Fitting a nanobody to a bacterial phosphomevalonate dehydratase small subunit-like domain

How can a binder cover exposed aromatic and aliphatic side chains while satisfying the polar and charged groups among them? That is the problem at this site on a bacterial phosphomevalonate dehydratase small subunit-like domain-containing protein.

Target: MAETSWQARGVVRGVADGAALVSQTALSFLGDLDIRSGRVVGRSSDLCGECVAGRVLVLPASRGSAGAWRFLYQLKMHDTHPAALILREMPDPSVTQGAILAEVPVVVAPEGTFWTNMRGGDILRVDGSSGRIERCQR

Starting nanobody: QVQLQESGGGLVQAGGSLRLSCAASGSISSGYLAGWYRQAPGKQREFVAISHETITRYAGSVKGRFTISRDNAKNTVYLQMNSLEPEDTAVYYCNVMTDDDAYWGQGTQVTVSA

Here is the predicted structure of the unmutated complex.
Amino acid sequence: MAETSWQARGVVRGVADGAALVSQTALSFLGDLDIRSGRVVGRSSDLCGECVAGRVLVLPASRGSAGAWRFLYQLKMHDTHPAALILREMPDPSVTQGAILAEVPVVVAPEGTFWTNMRGGDILRVDGSSGRIERCQR
Amino acid sequence: QVQLQESGGGLVQAGGSLRLSCAASGSISSGYLAGWYRQAPGKQREFVAISHETITRYAGSVKGRFTISRDNAKNTVYLQMNSLEPEDTAVYYCNVMTDDDAYWGQGTQVTVSA
């Protein structure tokens, strides 16, 4: 079997699992998501039309500026929030704090084999304290 | 424009307590996310605590020992730090996030001696 475990940098603690939703583009929590549905509505996103609720989002970056924390909190209040975030780059402080408030684990995965083998739909378990990412049986 | 001023830092022996205050001046446009961060020499800034409405969250290393609270009438955020350990030594920064802006204080030094 291929590699099933990777070490990332933990950013926001917590443990969650879900089906991966993989993007090649940055996602903006201020402009790209509909809070009530969890659907990606940003037309420049390659996830447009997908629903983030309960998914492990695998993104090169997340953008959000100062107000992203409130959008993440509102997603949580509507139960449309992602299960976890796996990012290539450190998120903005507003995204980090919003994820802490919403209890969404966040890790930053290093360049390497994680990114070359990741496919949408894989079931991933993310531990934001240890930084561990695990692929579960599909 | 909002300015944040921390106070209450100082030198304390291990096992002691301190209460940090963060006074906000200026107009804050809506309910805000308040937080405390810290940075020890040679280390990256790390999360300590945040508060929004009735919800609080803490770093694992301080949970049970530190309490964030706030007095909205005074535009002041507090961090009560009990059972202090030498590892808590750092500059503590207050943070406020609104919908439009993020504000940071200048920091207050907390030093915990063995």

The site includes helical target residues W69, R70, Y73, Q97, I100 and L101. Numbering is sequential along each chain, not by an antibody scheme, and all mutations are in the binder. Every structure and binding change here is computed, not measured.

What does Y58→R + D99→Y do to the starting design? The Y58 backbone hydrogen-bonds to target R13, while D99 in CDR3 has a backbone bond to target G67 and a salt bridge to target R70.

Result: It ranks lower. R58 keeps its bond, but Y99 only rests against R70, and the lost polar contacts may explain the drop.

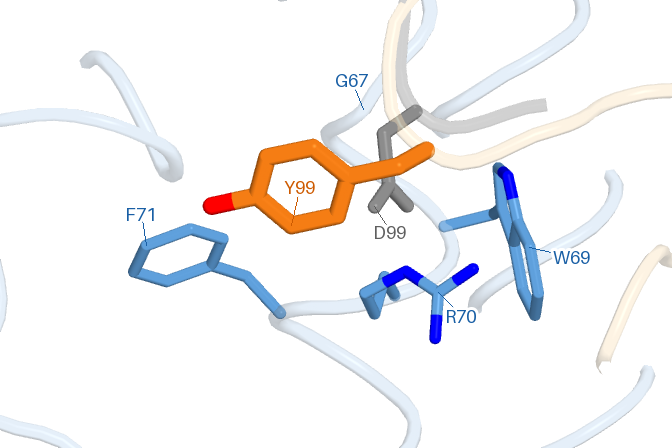
D99→Y beside target G67, W69 and R70, with the old side chain gray, the new orange and target residues blue. The close-ups each come from a single predicted structure, whose polar contacts are dashed; a bond that most other predictions lack is treated as absent in the text.

What about N95→V + T98→I in CDR3? N95 hydrogen-bonds to target Q97, and the T98 backbone to target W69.

Result: The variant ranks far lower and cannot be placed reliably. Valine cannot replace the amide's hydrogen bond, though either mutation could be responsible.

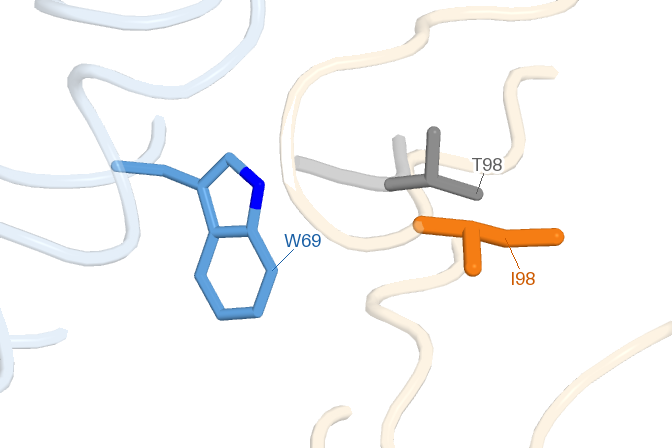
T98→I beside target W69.

How does M97→N + D101→N fare? In CDR3, M97 lies against target W69, P93, S94 and Q97, while D101 grazes target A66.

Result: Predicted to bind more tightly, it becomes the running best. N97 keeps the W69 contact and hydrogen-bonds to target Q97, a plausible gain from pairing amides. N101 remains peripheral, though removing its charge may also matter.

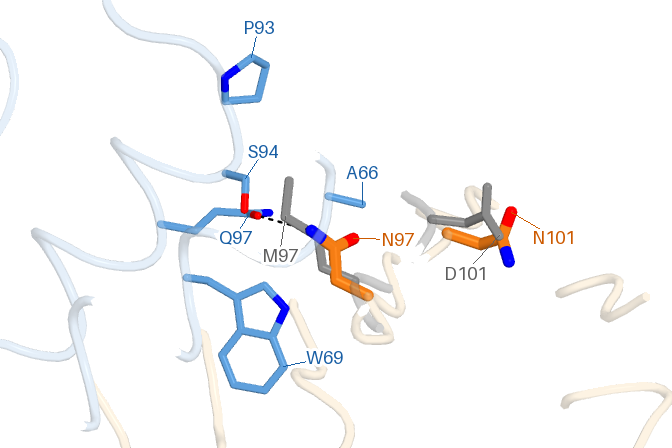
M97→N + D101→N with target A66, W69 and Q97.

What follows from Y32→F + D99→I? Y32 in CDR1 brushes target W69, and D99 holds target G67 and R70.

Result: Predicted binding is weaker. I99 keeps the G67 bond, but the salt bridge disappears, as does binder G31's backbone bond to R70, probably leaving that arginine less well satisfied.

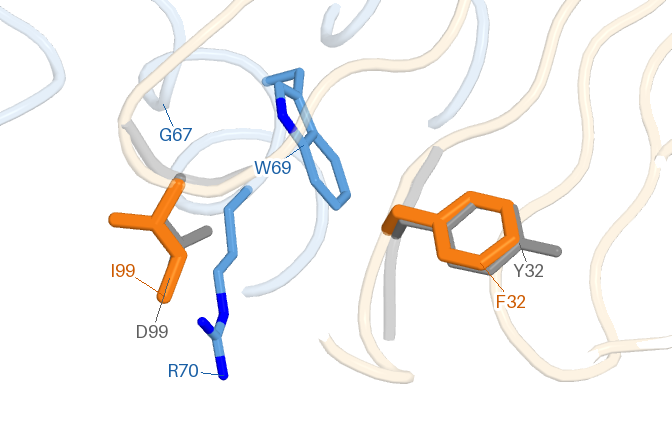
Y32→F + D99→I with target G67, W69 and R70.

And T98→M + D100→W? T98 bonds to target W69 through its backbone, and neighbouring D100 just reaches target A66.

Result: This pair ranks lower. M98 retains the bond and W100 meets target L30, so the contacts do not explain the loss.

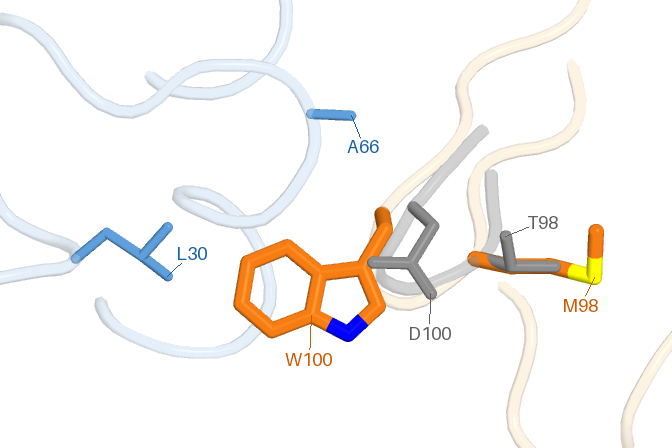
T98→M + D100→W with target L30 and A66.

What happens with H52→F + N97→L? H52 in CDR2 sits against target W69, Y73 and L101, and N97 hydrogen-bonds to target Q97.

Result: The ranking is essentially unchanged, and neither mutation is kept. F52 has the same partners, while L97 contacts target W69, S94 and Q97 without the hydrogen bond. The effects may be small or may cancel.

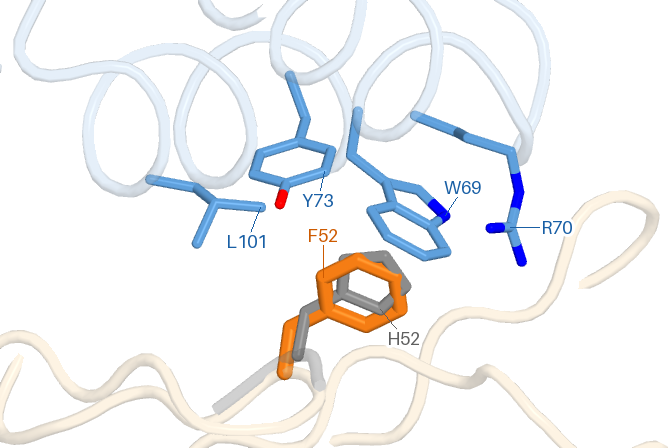
H52→F among target W69, Y73 and L101.

How about L33→K + D99→G? L33 in CDR1 touches target W69 and Q97, and D99 engages target G67 and R70.

Result: It ranks far lower, with no dependable binding geometry. Burying lysine's charge could be costly, but its effect is not separated from glycine's.

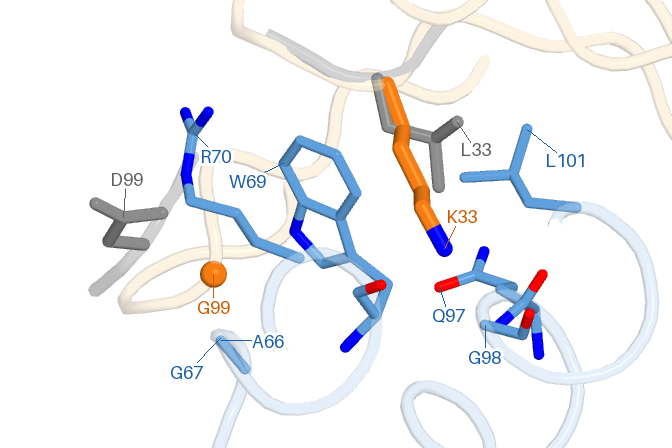
L33→K + D99→G, laid onto the earlier design's pose, with target G67, W69, R70 and Q97.

What does T98→N + D99→E change? The old residues bond through their backbones to target W69 and G67 respectively, and D99 pairs with target R70.

Result: The variant is predicted to bind more weakly. The W69 bond and salt bridge survive, but the G67 bond and binder G31's bond to R70 go. Preserving charge apparently does not preserve the loop's fit.

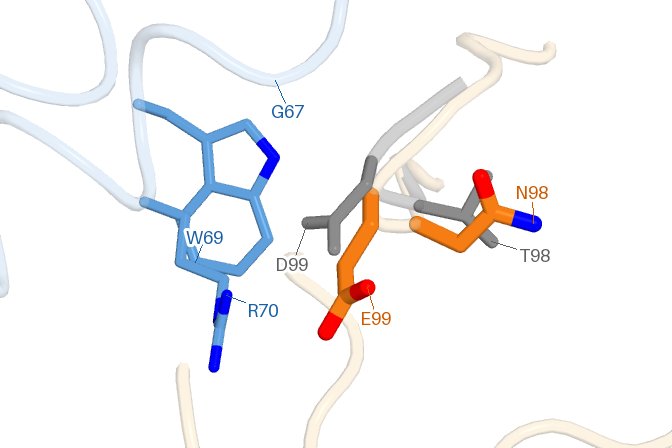
T98→N + D99→E with target G67, W69 and R70.

Where does I50→W + N97→F land? I50 in CDR2 contacts target I100 and L101, and N97 meets target W69 and Q97.

Result: It ranks far lower, and the modelled complex is uncertain. Two larger rings may crowd the centre of the interface.

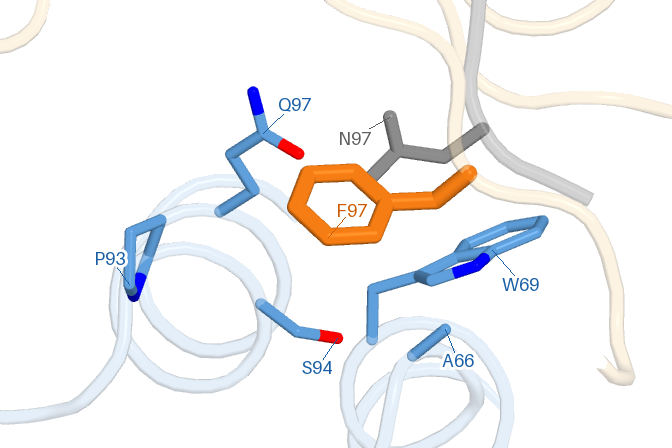
N97→F near target W69, P93, S94 and Q97.

What of L33→Y + N101→Y? L33 leans on target W69 and Q97, while N101 skims target A66.

Result: The ranking is far lower, with no trustworthy placement. Tyrosine may be too bulky at binder position 33, although neither mutation is tested alone.

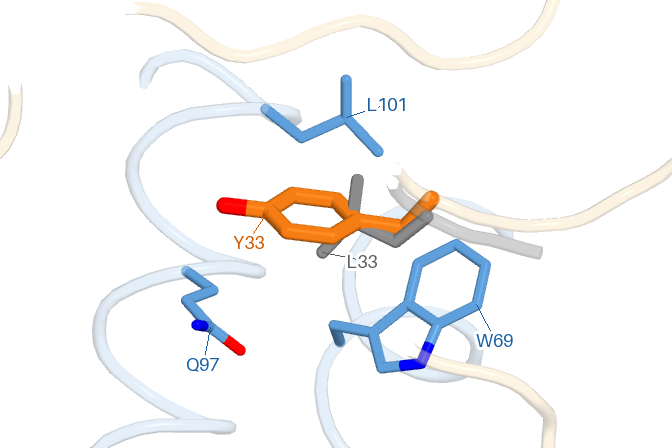
L33→Y near target W69, Q97 and L101.

How does Y32→R + R57→N compare? Y32 lightly touches target W69. R57 in CDR2 lies along target I100 and L101, bonds to the L101 backbone and forms a salt bridge with target E103.

Result: Predicted binding is much weaker. R32 finds no stable partner and N57 keeps only I100, probably lacking arginine's reach and charge.

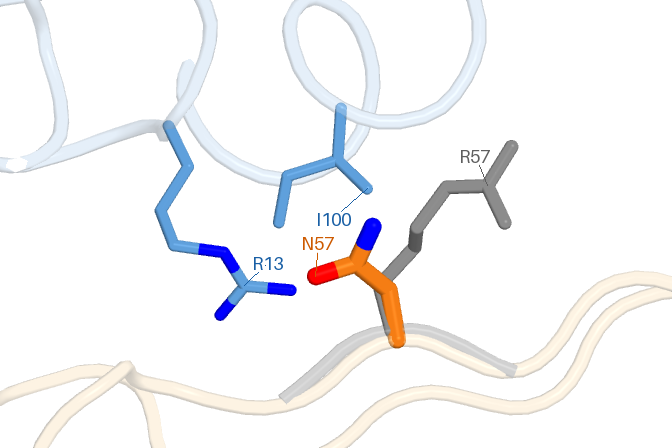
R57→N near target R13 and I100, with the old binder laid onto the new pose.

What comes of L33→N + H52→F? L33 contacts target W69 and Q97, and H52 contacts target W69, Y73 and L101.

Result: The pair ranks higher and is carried forward. N33 stays against W69, F52 keeps histidine's partners, and binder I50 shifts from target I100 to Q97. Phenylalanine may suit this hydrophobic patch, but it gave no net gain alongside N97→L, so it cannot take sole credit.

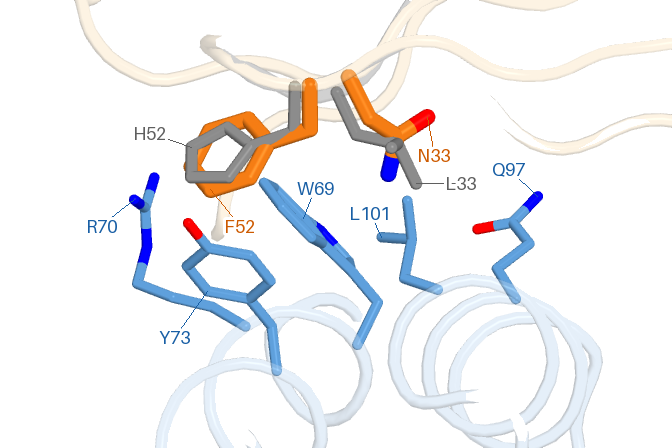
L33→N + H52→F with target W69, Y73, Q97 and L101.

What about N33→L + D99→E? N33 touches target W69, and D99 bonds to target G67 and R70.

Result: It ranks far below the running best. L33 reaches target W69, Q97 and L101, but E99 makes only glancing contact. Both glutamate variants lose the G67 bond, suggesting the longer acid fits poorly.

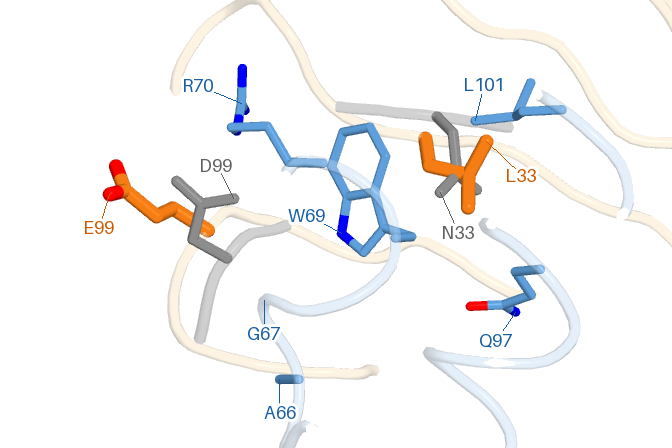
N33→L + D99→E with target G67, W69, R70 and Q97.

And F52→L + R57→S? F52 covers target W69, Y73 and L101, while R57 spans target I100, L101 and E103.

Result: This variant is predicted to bind much more weakly. L52 keeps the same neighbours, but S57 scarcely reaches I100, again pointing to the lost arginine.

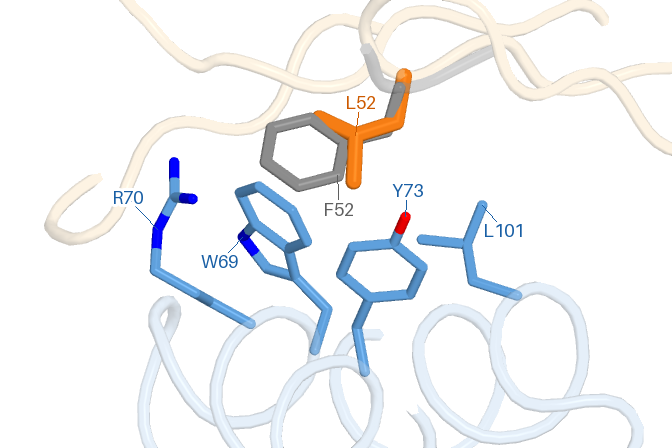
F52→L among target W69, Y73 and L101.

What does G31→Y + Y32→R do in CDR1? The G31 backbone bonds to target R70, and Y32 brushes target W69 and R70.

Result: It ranks lower. R32 settles against W69, but Y31 has no lasting contact, and bonds to the target G67 and L101 backbones vanish. Glycine may permit a loop shape that tyrosine disfavors.

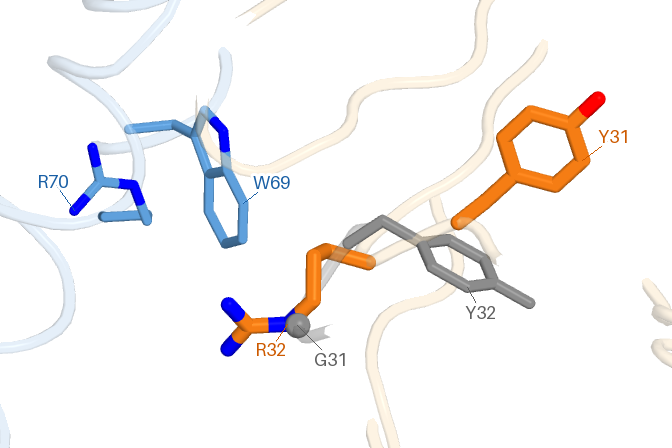
G31→Y + Y32→R with target W69 and R70.

How does D99→G + A102→M fare? D99 holds target G67 and R70, while A102 in CDR3 has no consistent partner.

Result: It ranks higher and becomes the running best. G99 gives up the salt bridge but keeps the G67 bond, and M102 covers target P93 and S94. Binder N33, Q44 and N97 gain hydrogen bonds to target Q97, R9 and A66 respectively. Together these gains plausibly outweigh the losses.

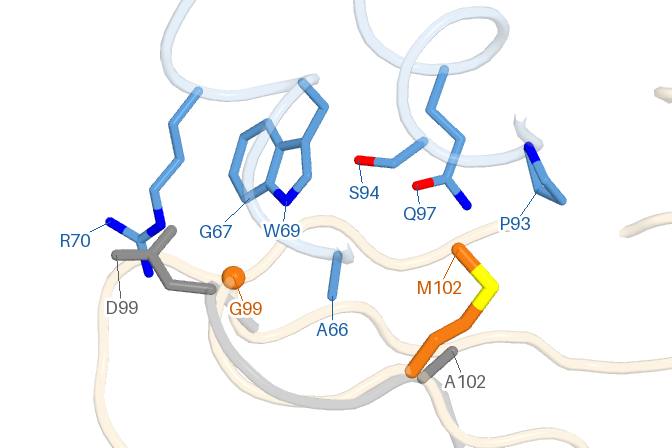
D99→G + A102→M with target G67, R70, P93 and S94.

What happens with N97→R + G99→D? N97 hydrogen-bonds to target A66, W69 and Q97, and G99 to target G67.

Result: Weaker binding is predicted, although the salt bridge to target R70 returns. R97 keeps the Q97 bond but loses the other two, and it takes over target P93 and S94, apparently displacing binder M102.

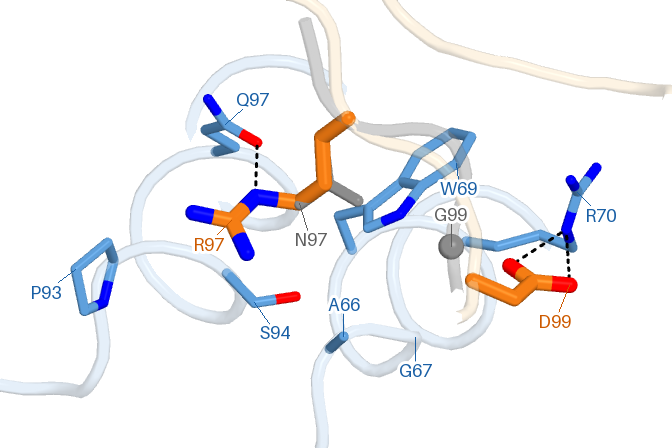
N97→R + G99→D with target W69, R70, P93, S94 and Q97.

Which design ranks highest overall? It carries L33→N + H52→F + M97→N + D99→G + D101→N + A102→M and is predicted to bind far more tightly than the start.

Final nanobody: QVQLQESGGGLVQAGGSLRLSCAASGSISSGYNAGWYRQAPGKQREFVAISFETITRYAGSVKGRFTISRDNAKNTVYLQMNSLEPEDTAVYYCNVNTGDNMYWGQGTQVTVSA

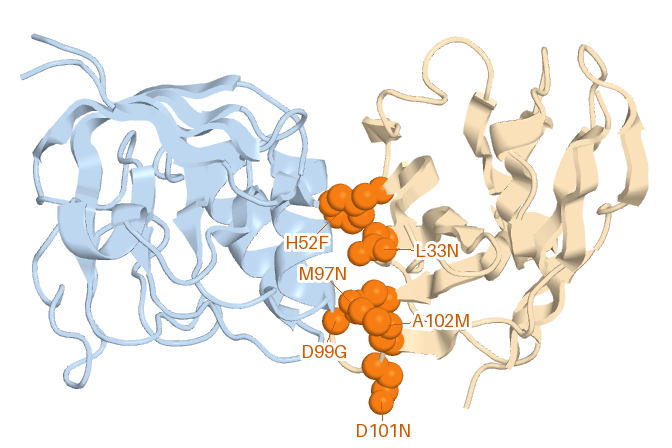
The final complex, with the target pale blue, the binder pale orange and mutated side chains as orange spheres.

What does this target want from a binder? Mutations came in pairs, so preferences at single positions are inferences. The predictions favor hydrophobic cover from binder F47, I50, F52 and I55 over target W69, Y73, I100 and L101, with M102 over target P93 and S94. They favor hydrogen-bonding partners around target Q97, supplied by binder N33, Y37, N95 and N97, and a long, positive R57 reaching target E103. Glycines at binder positions 31 and 99 provide backbone bonds to target R70 and G67, and the R70 salt bridge is dispensable in the design with M102.

The predictions disfavor shortening binder R57, lysine or tyrosine at 33, glutamate or bulky hydrophobic residues at 99, and variants that crowd the centre with tryptophan at 50 or phenylalanine or arginine at 97.